The target was a DUF6197 family protein from Streptomyces, or possibly one domain of it, with the sequence: MNEKNLPDRVARDFVHDVEVYVTGMSPPPAGDPMRTVPPLVEEAHELALIRHGKEWLAWGSSGMPLTGEQIAGHVETAAQVLHADGWNPSDTAQRGIRDALVSAEILEGQRFTQDTRWVIEHILNLLIRASTGAPSAFYETWDMHPSRTVGEVYTILAAAAAYARRYGLADAAQPRA

The starting design was a 72-residue minibinder: SEKEKRKRNLMRLIKSVGEKIKKLIKLIVIAKKEGADDDDDEKRKKHQLNFLQSSLEDSIEHYESLVEELNQ

Structure prediction before any mutation:
Amino acid sequence: MNEKNLPDRVARDFVHDVEVYVTGMSPPPAGDPMRTVPPLVEEAHELALIRHGKEWLAWGSSGMPLTGEQIAGHVETAAQVLHADGWNPSDTAQRGIRDALVSAEILEGQRFTQDTRWVIEHILNLLIRASTGAPSAFYETWDMHPSRTVGEVYTILAAAAAYARRYGLADAAQPRA
Amino acid sequence: SEKEKRKRNLMRLIKSVGEKIKKLIKLIVIAKKEGADDDDDEKRKKHQLNFLQSSLEDSIEHYESLVEELNQ
């Protein structure tokens, strides 16, 4: 059996990987009216509007303002932690997605908090619902599934960062005080 | 064994979700007691409370599904 060289995409530009993932899922046929599958991020947002409303990313659990860049930064830092330490969600290794989100809070606790983490957890659940068609999803259980691959993990984290940047508040935009 | 490993994973997650539920309940009580200073503050508190309540509903559903799986 020939060994295959797998590209190491973890150290690559996170924004680029997210854009490729979102835009490349269903490229349109040339020349005809296109049947376009909505990007995973757009479908997750449609689910979010039903459950949370338009501004749900802005205030999290504390009611303090959050920006899309802050939320995206948290999930990207978690991805960097998984890359550096290795993804292993087992009870003994405890290096799953949630563990990485918590590690990111320790690393940059002034920017990344329980507020940003709990928002990210909702985004992840919505993305998993969008990707699977399931009526509900819990990313911690998804992460621990025996069939889960690290590639799927990095893909969902990249999609969460894209979601946050697309639908979260801009750094210059603020709710009125 | 693999069955014991799965049981430990489920128990760890049940504990974590239970701790989140306890935190959410406390935060909801606090948020309901806080007054609003102006219209922007009232909107912020409405969104915060909605987020907390939605999170609590999700966490309870998650907790129940984990307990159900553990008992299989």

The binder met the site with two helices. The first ran from the target's Asp91 loop to its helical Trp118 and Glu121. The second lay along the target's Trp59 to Gly63 loop and continued past His122 and Arg51 to Phe138. All structures and effects reported here were computed by prediction, not measured. Each design was compared with its parent, the best design up to that point. Changed residues belong to the binder, and their contact partners to the target.

## Design 1: S16D, L24W, Q48E

Ser16 grazed the target's Arg98, Leu24 rested on Trp118, and Gln48 hydrogen-bonded to the backbone of Ser61 and Ser62. Replacing all three was predicted to destabilize the complex. Asp16 found no steady partner, Trp24 stayed on Trp118, and Glu48 lost both hydrogen bonds, perhaps because a carboxylate cannot donate them as an amide can.

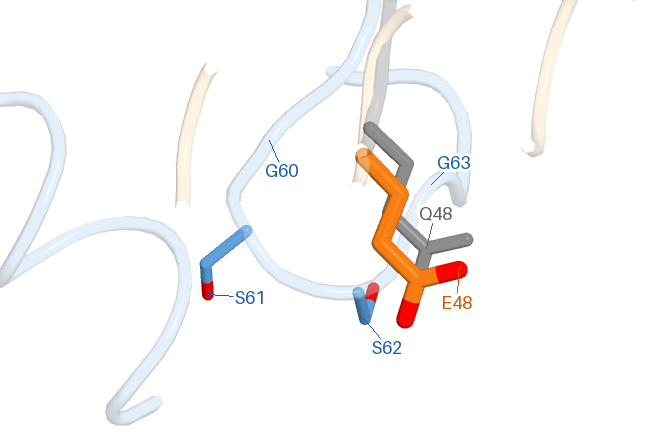
Q48E beside target Gly60 to Gly63, with the old side chain gray, the new one orange and target residues blue. Only one of the repeated predictions is pictured each time, with dashes for its possible hydrogen bonds; some don't hold up in repeat predictions, and the text doesn't count them.

## Design 2: D58E, H62L

Asp58 formed a salt bridge with the target's Arg51, while His62 lay on Phe138 and Glu140 and hydrogen-bonded to Thr141. The pair of changes was predicted to stabilize the complex, and both were carried forward. Glu58 bridged both Arg51 and Arg129 and packed on His122, probably thanks to its extra methylene. Leu62 gave up the hydrogen bond but offered Phe138 a nonpolar neighbour. Either change could have supplied the gain.

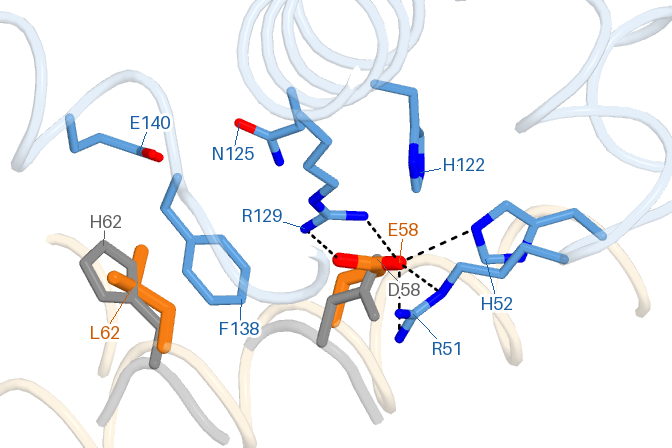
D58E and H62L with target Arg51, His122, Arg129, Phe138 and Glu140.

## Design 3: R12L, S55L, E58D

In the parent, Arg12 paired with the target's Asp99, Ser55 hydrogen-bonded to His122, and Glu58 joined two arginines. Predicted stability fell. Leu12 and Leu55 made only packing contacts, and Asp58 no longer reached Arg129, suggesting that the added hydrophobic surface did not repay the lost polar bonds.

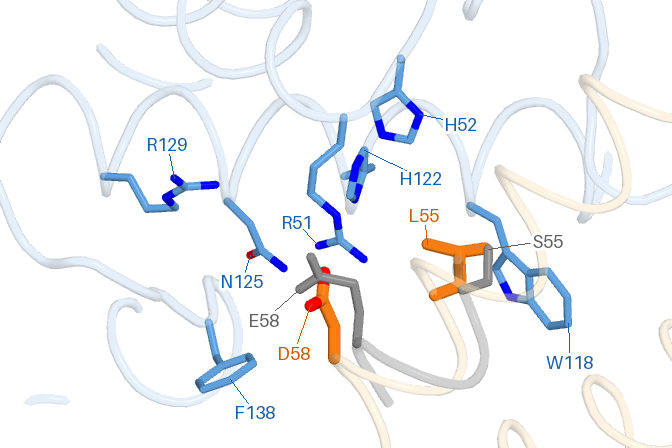
E58D and S55L near target Arg51, Trp118, His122 and Arg129.

## Design 4: K23R, F51L, L52F

Lys23 hydrogen-bonded to the target's Gln114, and Leu52 touched Ser61. The binder's Phe51 sat in a pocket lined by Trp56, Gly60, Ser61, Trp118, Val119 and His122. The changes were predicted to destabilize the complex severely, and no reliable binding mode emerged. Leucine may have underfilled the pocket, although the other changes could also have been responsible.

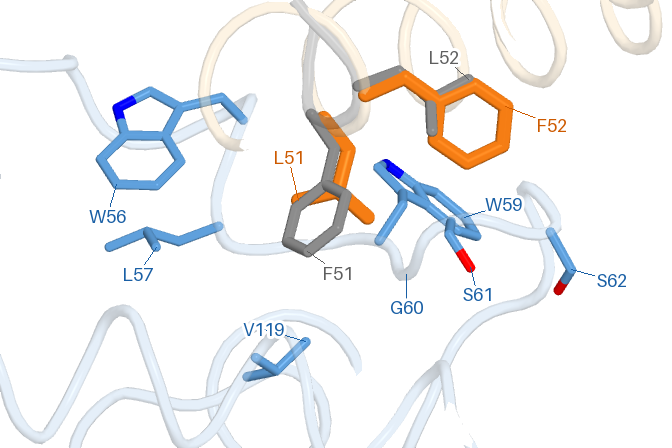
F51L and L52F laid onto the parent's pose, near target Trp56, Ser61 and Val119.

## Design 5: K23Y, L66H

Lys23 lay across the target's Trp118 as well as bonding to Gln114, whereas Leu66 only brushed Thr141. A large destabilization was predicted. His66 gained a hydrogen bond to Thr141, but Tyr23 lost Gln114, and the binder's Arg6 and Arg8 lost packing contacts. The first helix may have been seated less well.

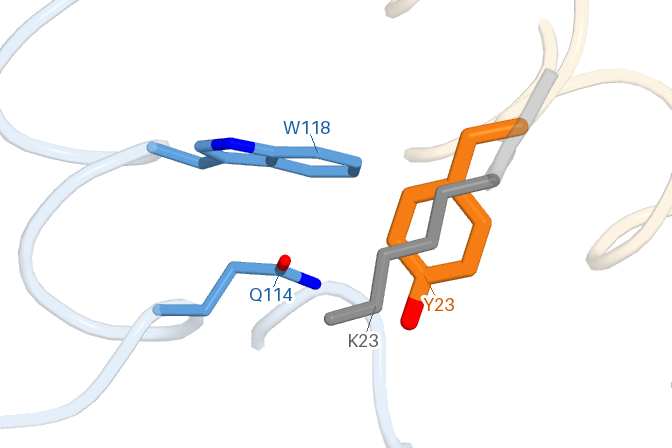
K23Y with target Gln114 and Trp118.

## Design 6: K5R, R8V, S55P

Lys5 skimmed the target's Asp91, Arg8 formed a salt bridge with it, and Ser55 bonded to His122. This combination was predicted to be strongly destabilizing and could not be placed confidently. Proline, which lacks the backbone amide hydrogen that a helix needs, was the likeliest cause.

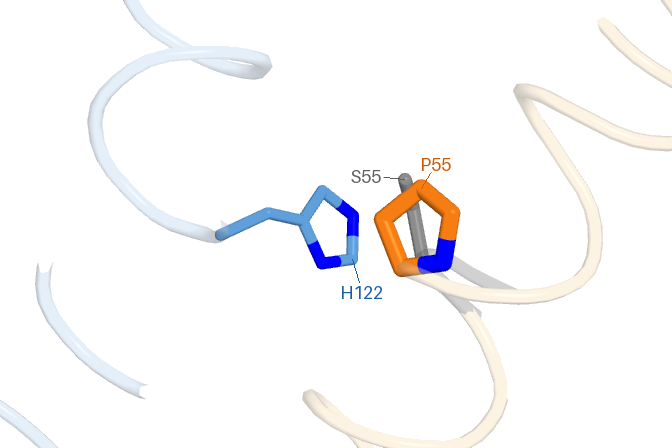
S55P laid onto the parent's pose, beside target His122.

## Design 7: K23E, H47P

Lys23 contacted the target's Gln114 and Trp118, and His47 leaned on Trp59. The modelled complex became much less stable. Both new residues still touched their tryptophans, but the bond to Gln114 disappeared. That loss, or proline straining the second helix, might explain the result.

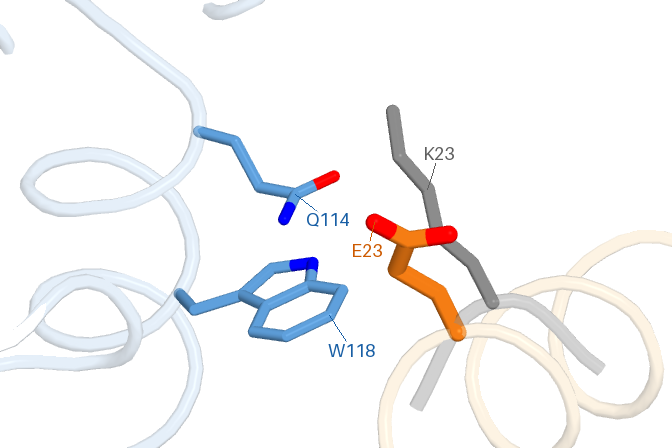
K23E with target Gln114 and Trp118.

## Design 8: H47F, N50F, E58Y

His47 packed on the target's Trp59, Asn50 had no steady partner, and Glu58 paired with Arg51 and Arg129. The three aromatics were predicted to destabilize the complex greatly. Phe47 added contact with Glu55, Phe50 reached His52, and Tyr58 turned toward Asn125, Phe138 and Glu140. Losing both of Glu58's salt bridges probably outweighed these additions.

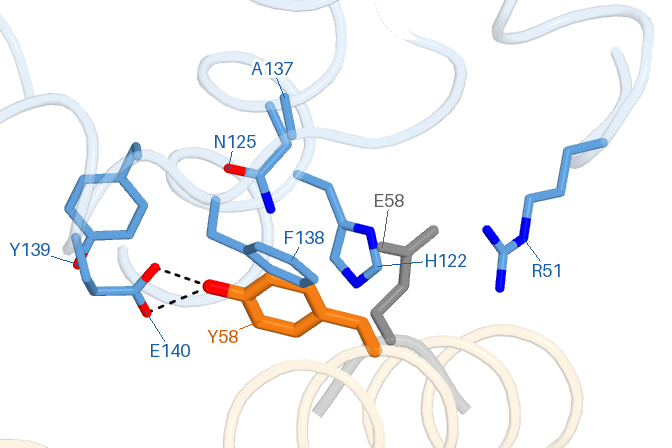
E58Y among target Arg51, His122, Asn125, Phe138 and Glu140.

## Design 9: R8T, E58N

Both original residues made salt bridges, Arg8 to the target's Asp91 and Glu58 to its two arginines. Predicted stability dropped sharply. Thr8 made no lasting contact, and Asn58 merely grazed His122, Asn125 and Phe138. A short, neutral amide seemed a poor match for this basic patch, though its effect was not isolated.

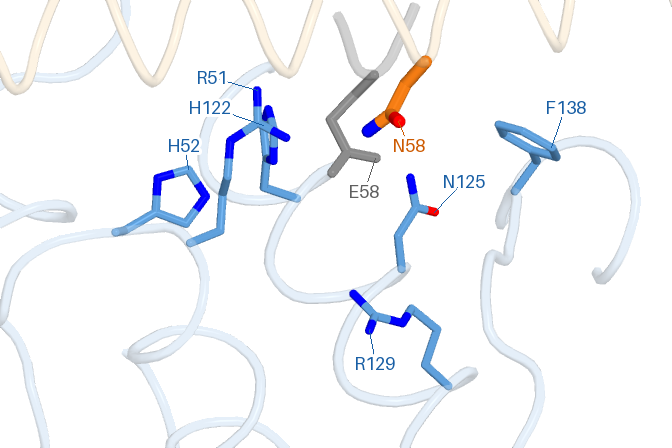
E58N near target Arg51, His122, Asn125 and Arg129.

## Design 10: K5R, K20R

Lys5 was marginal to the target's Asp91, while Lys20 packed on Trp118 and paired with Glu121. Although they preserved charge, the changes were predicted to be highly destabilizing. Arg5 had no steady partner. Arg20 kept the lysine's contacts and added Glu140, but approached the target's Arg98, and the binder's Arg12 lost its bridge to Asp99. Repulsion between like charges may have contributed.

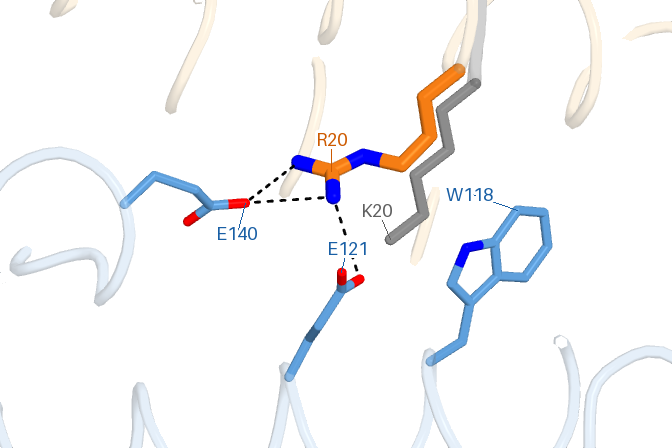
K20R with target Trp118, Glu121 and Glu140.

## Design 11: K43H, S54V, S65Q

Lys43 and Ser65 had no steady partners, and Ser54 hydrogen-bonded to the target's His52. Together the changes were predicted to stabilize the complex, and this design became the parent. His43 bonded to Glu55 and packed on Trp59, Val54 packed against Arg51 and His52, and Gln65 reached Phe138 and the backbone of Ser136. The binder's Asn50 also bonded to the His52 backbone. The gain plausibly came from extending the interface at both ends of the second helix.

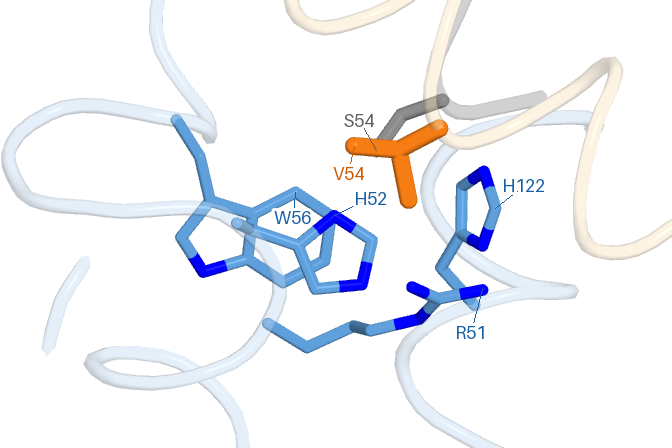
S54V with target Arg51, His52, Trp56 and His122.

## Design 12: K20F, R44F

Lys20 engaged the target's Trp118 and Glu121, and Arg44 lay on Trp59 and Gly63. The two phenylalanines brought a large predicted destabilization and a different binding mode. Phe20 settled on another patch, including Tyr21, Val22 and Pro135, while Phe44 had no steady contact. Removing the charges may have weakened what oriented the binder.

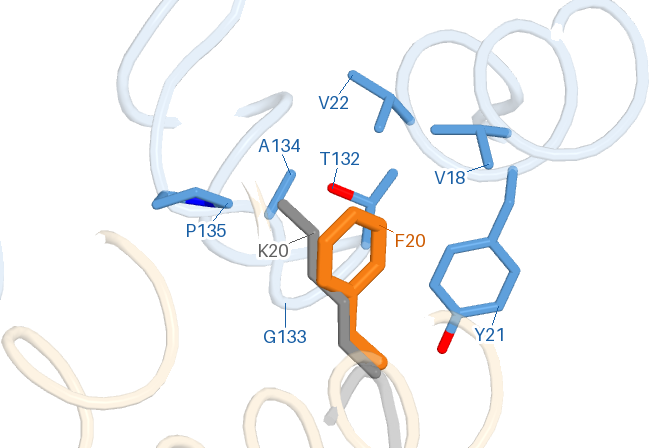
K20F with the old binder laid onto the new pose, near target Tyr21, Val22 and Pro135.

## Design 13: S16N, E61I

Ser16 just reached the target's Arg98, and Glu61 hydrogen-bonded to Ser136 while packing on Phe138. Predicted stability was essentially unchanged, so the parent was kept. Asn16 packed on Arg98 and Ile61 retained Phe138, suggesting that the hydrogen bond was dispensable or its loss was offset.

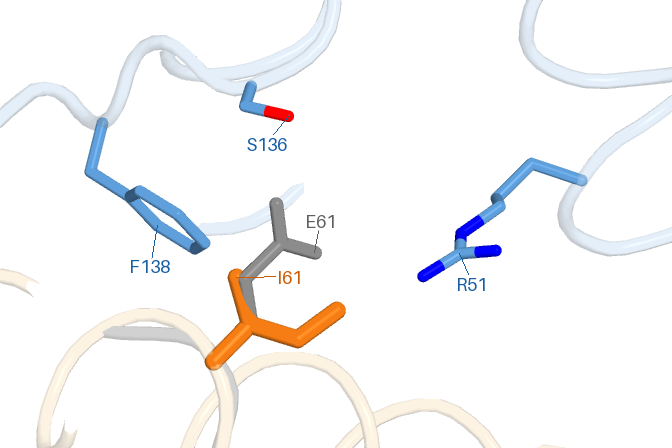
E61I with target Arg51, Ser136 and Phe138.

## Design 14: R8L, N9H, L62I

Arg8 paired with the target's Asp91, Asn9 bonded to the backbone of Pro89 and Asp91, and Leu62 touched Phe138 and Glu140. The changes were predicted to be roughly neutral and were not retained. Leu8 lost contact, His9 only packed, and Ile62 kept Phe138. The binder's Arg12 switched from Asp99 to Asp91, perhaps compensating. Losing Arg8 was therefore not necessarily costly.

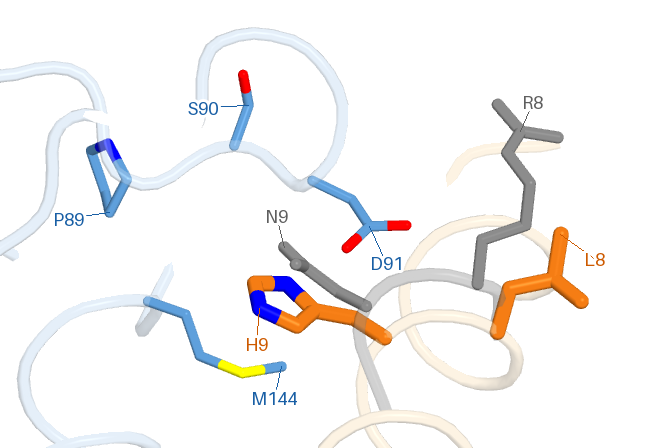
N9H and R8L beside target Pro89, Ser90, Asp91 and Met144.

## Design 15: R8M, E58R, E61R

Arg8 bridged to the target's Asp91, Glu58 to Arg51 and Arg129, and Glu61 bonded to Ser136. Severe destabilization was predicted, with no dependable structure for the complex. Since leucine had been tolerated at position 8, the likelier cause was the positive charge introduced beside the target's arginines.

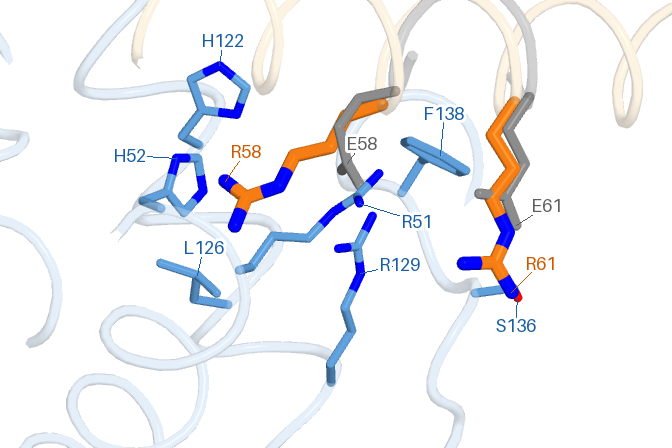
E58R and E61R laid onto the parent's pose, near target Arg51, Arg129 and Ser136.

## Design 16: F51T, Q65Y

The binder's Phe51 filled the pocket between the target's Trp56 and Trp118, and Gln65 bonded to the Ser136 backbone. The complex was predicted to be far less stable, and the binder shifted. Thr51 only skimmed Trp59, Gly60 and Ser61, and Tyr65 grazed Thr141. As in design 4, a smaller residue probably left the pocket underfilled.

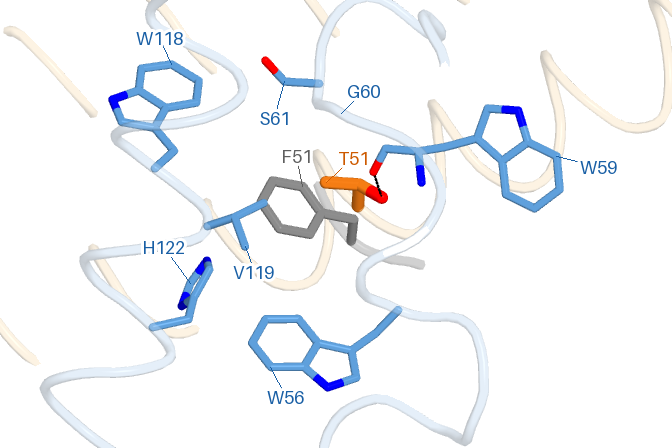
F51T among target Trp56, Gly60, Trp118, Val119 and His122.

## Design 17: L13W, L24I, E61L

Leu13 packed on the target's Glu140, Leu24 on Trp118, and Glu61 on Phe138 while bonding to Ser136. The prediction showed no appreciable change in stability, and the parent stood. Trp13 spread onto Arg98 and Met144, while Ile24 and Leu61 kept their aromatic partners. The added packing may have been balanced by the hydrogen bonds lost at binder positions 9 and 61.

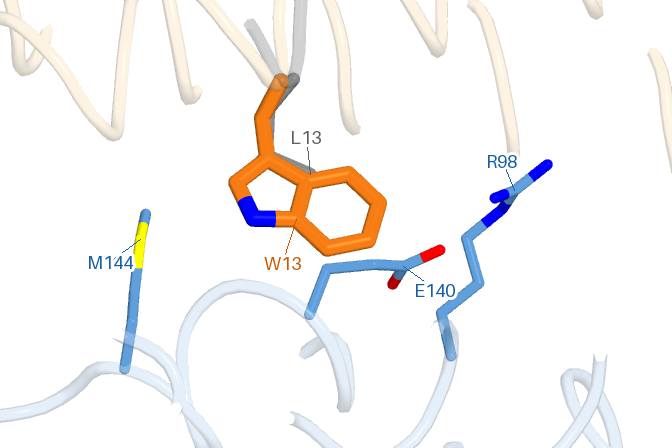
L13W with target Arg98, Glu140 and Met144.

## Design 18: I25K, V54I

Ile25 made no steady contact, and Val54 rested on the target's Arg51 and His52. The changes were predicted to leave stability about the same and were not adopted. Lys25 stayed clear of the target, and Ile54 kept valine's partners, so its extra carbon apparently added little.

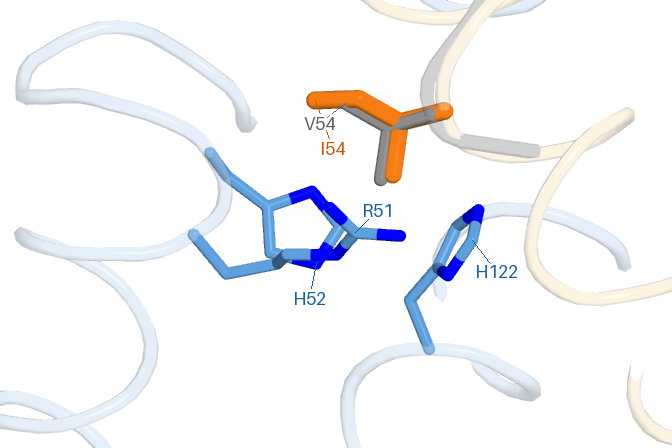
V54I with target Arg51, His52 and His122.

## What the predictions favored

Design 11 was the best overall, carrying K43H, S54V, D58E, H62L and S65Q. Its interface was modelled confidently and predicted to be more stable than the starting one. Its sequence was: SEKEKRKRNLMRLIKSVGEKIKKLIKLIVIAKKEGADDDDDEHRKKHQLNFLQVSLEESIELYEQLVEELNQ

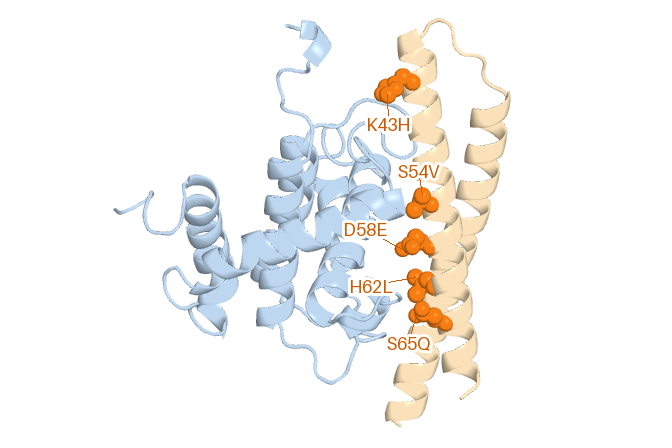
The final complex, with the target pale blue, the binder pale orange and side chains differing from the start as orange spheres.

Because changes always came in groups, the preferences at single positions remained inferences. On the binder's second helix, the predictions favored a large aromatic at 51 for the target's tryptophan-lined pocket, and a glutamate at 58 long enough to reach the target's Arg51 and Arg129. Around these they favored hydrogen-bonding side chains at 43, 48, 55 and 65, and branched aliphatic ones at 54 and 62. On the first helix they favored lysines at 20 and 23, whose chains lay on the target's Trp118 while their tips met Glu121 and Gln114. Binder positions 8, 9, 13, 16, 24, 25 and 61 tolerated at least some substitutions.

The predictions argued against shrinking the binder's Phe51, removing or reversing the charge at 58, replacing either of those lysines even with arginine, placing proline in the second helix, and trading salt bridges for hydrophobic bulk.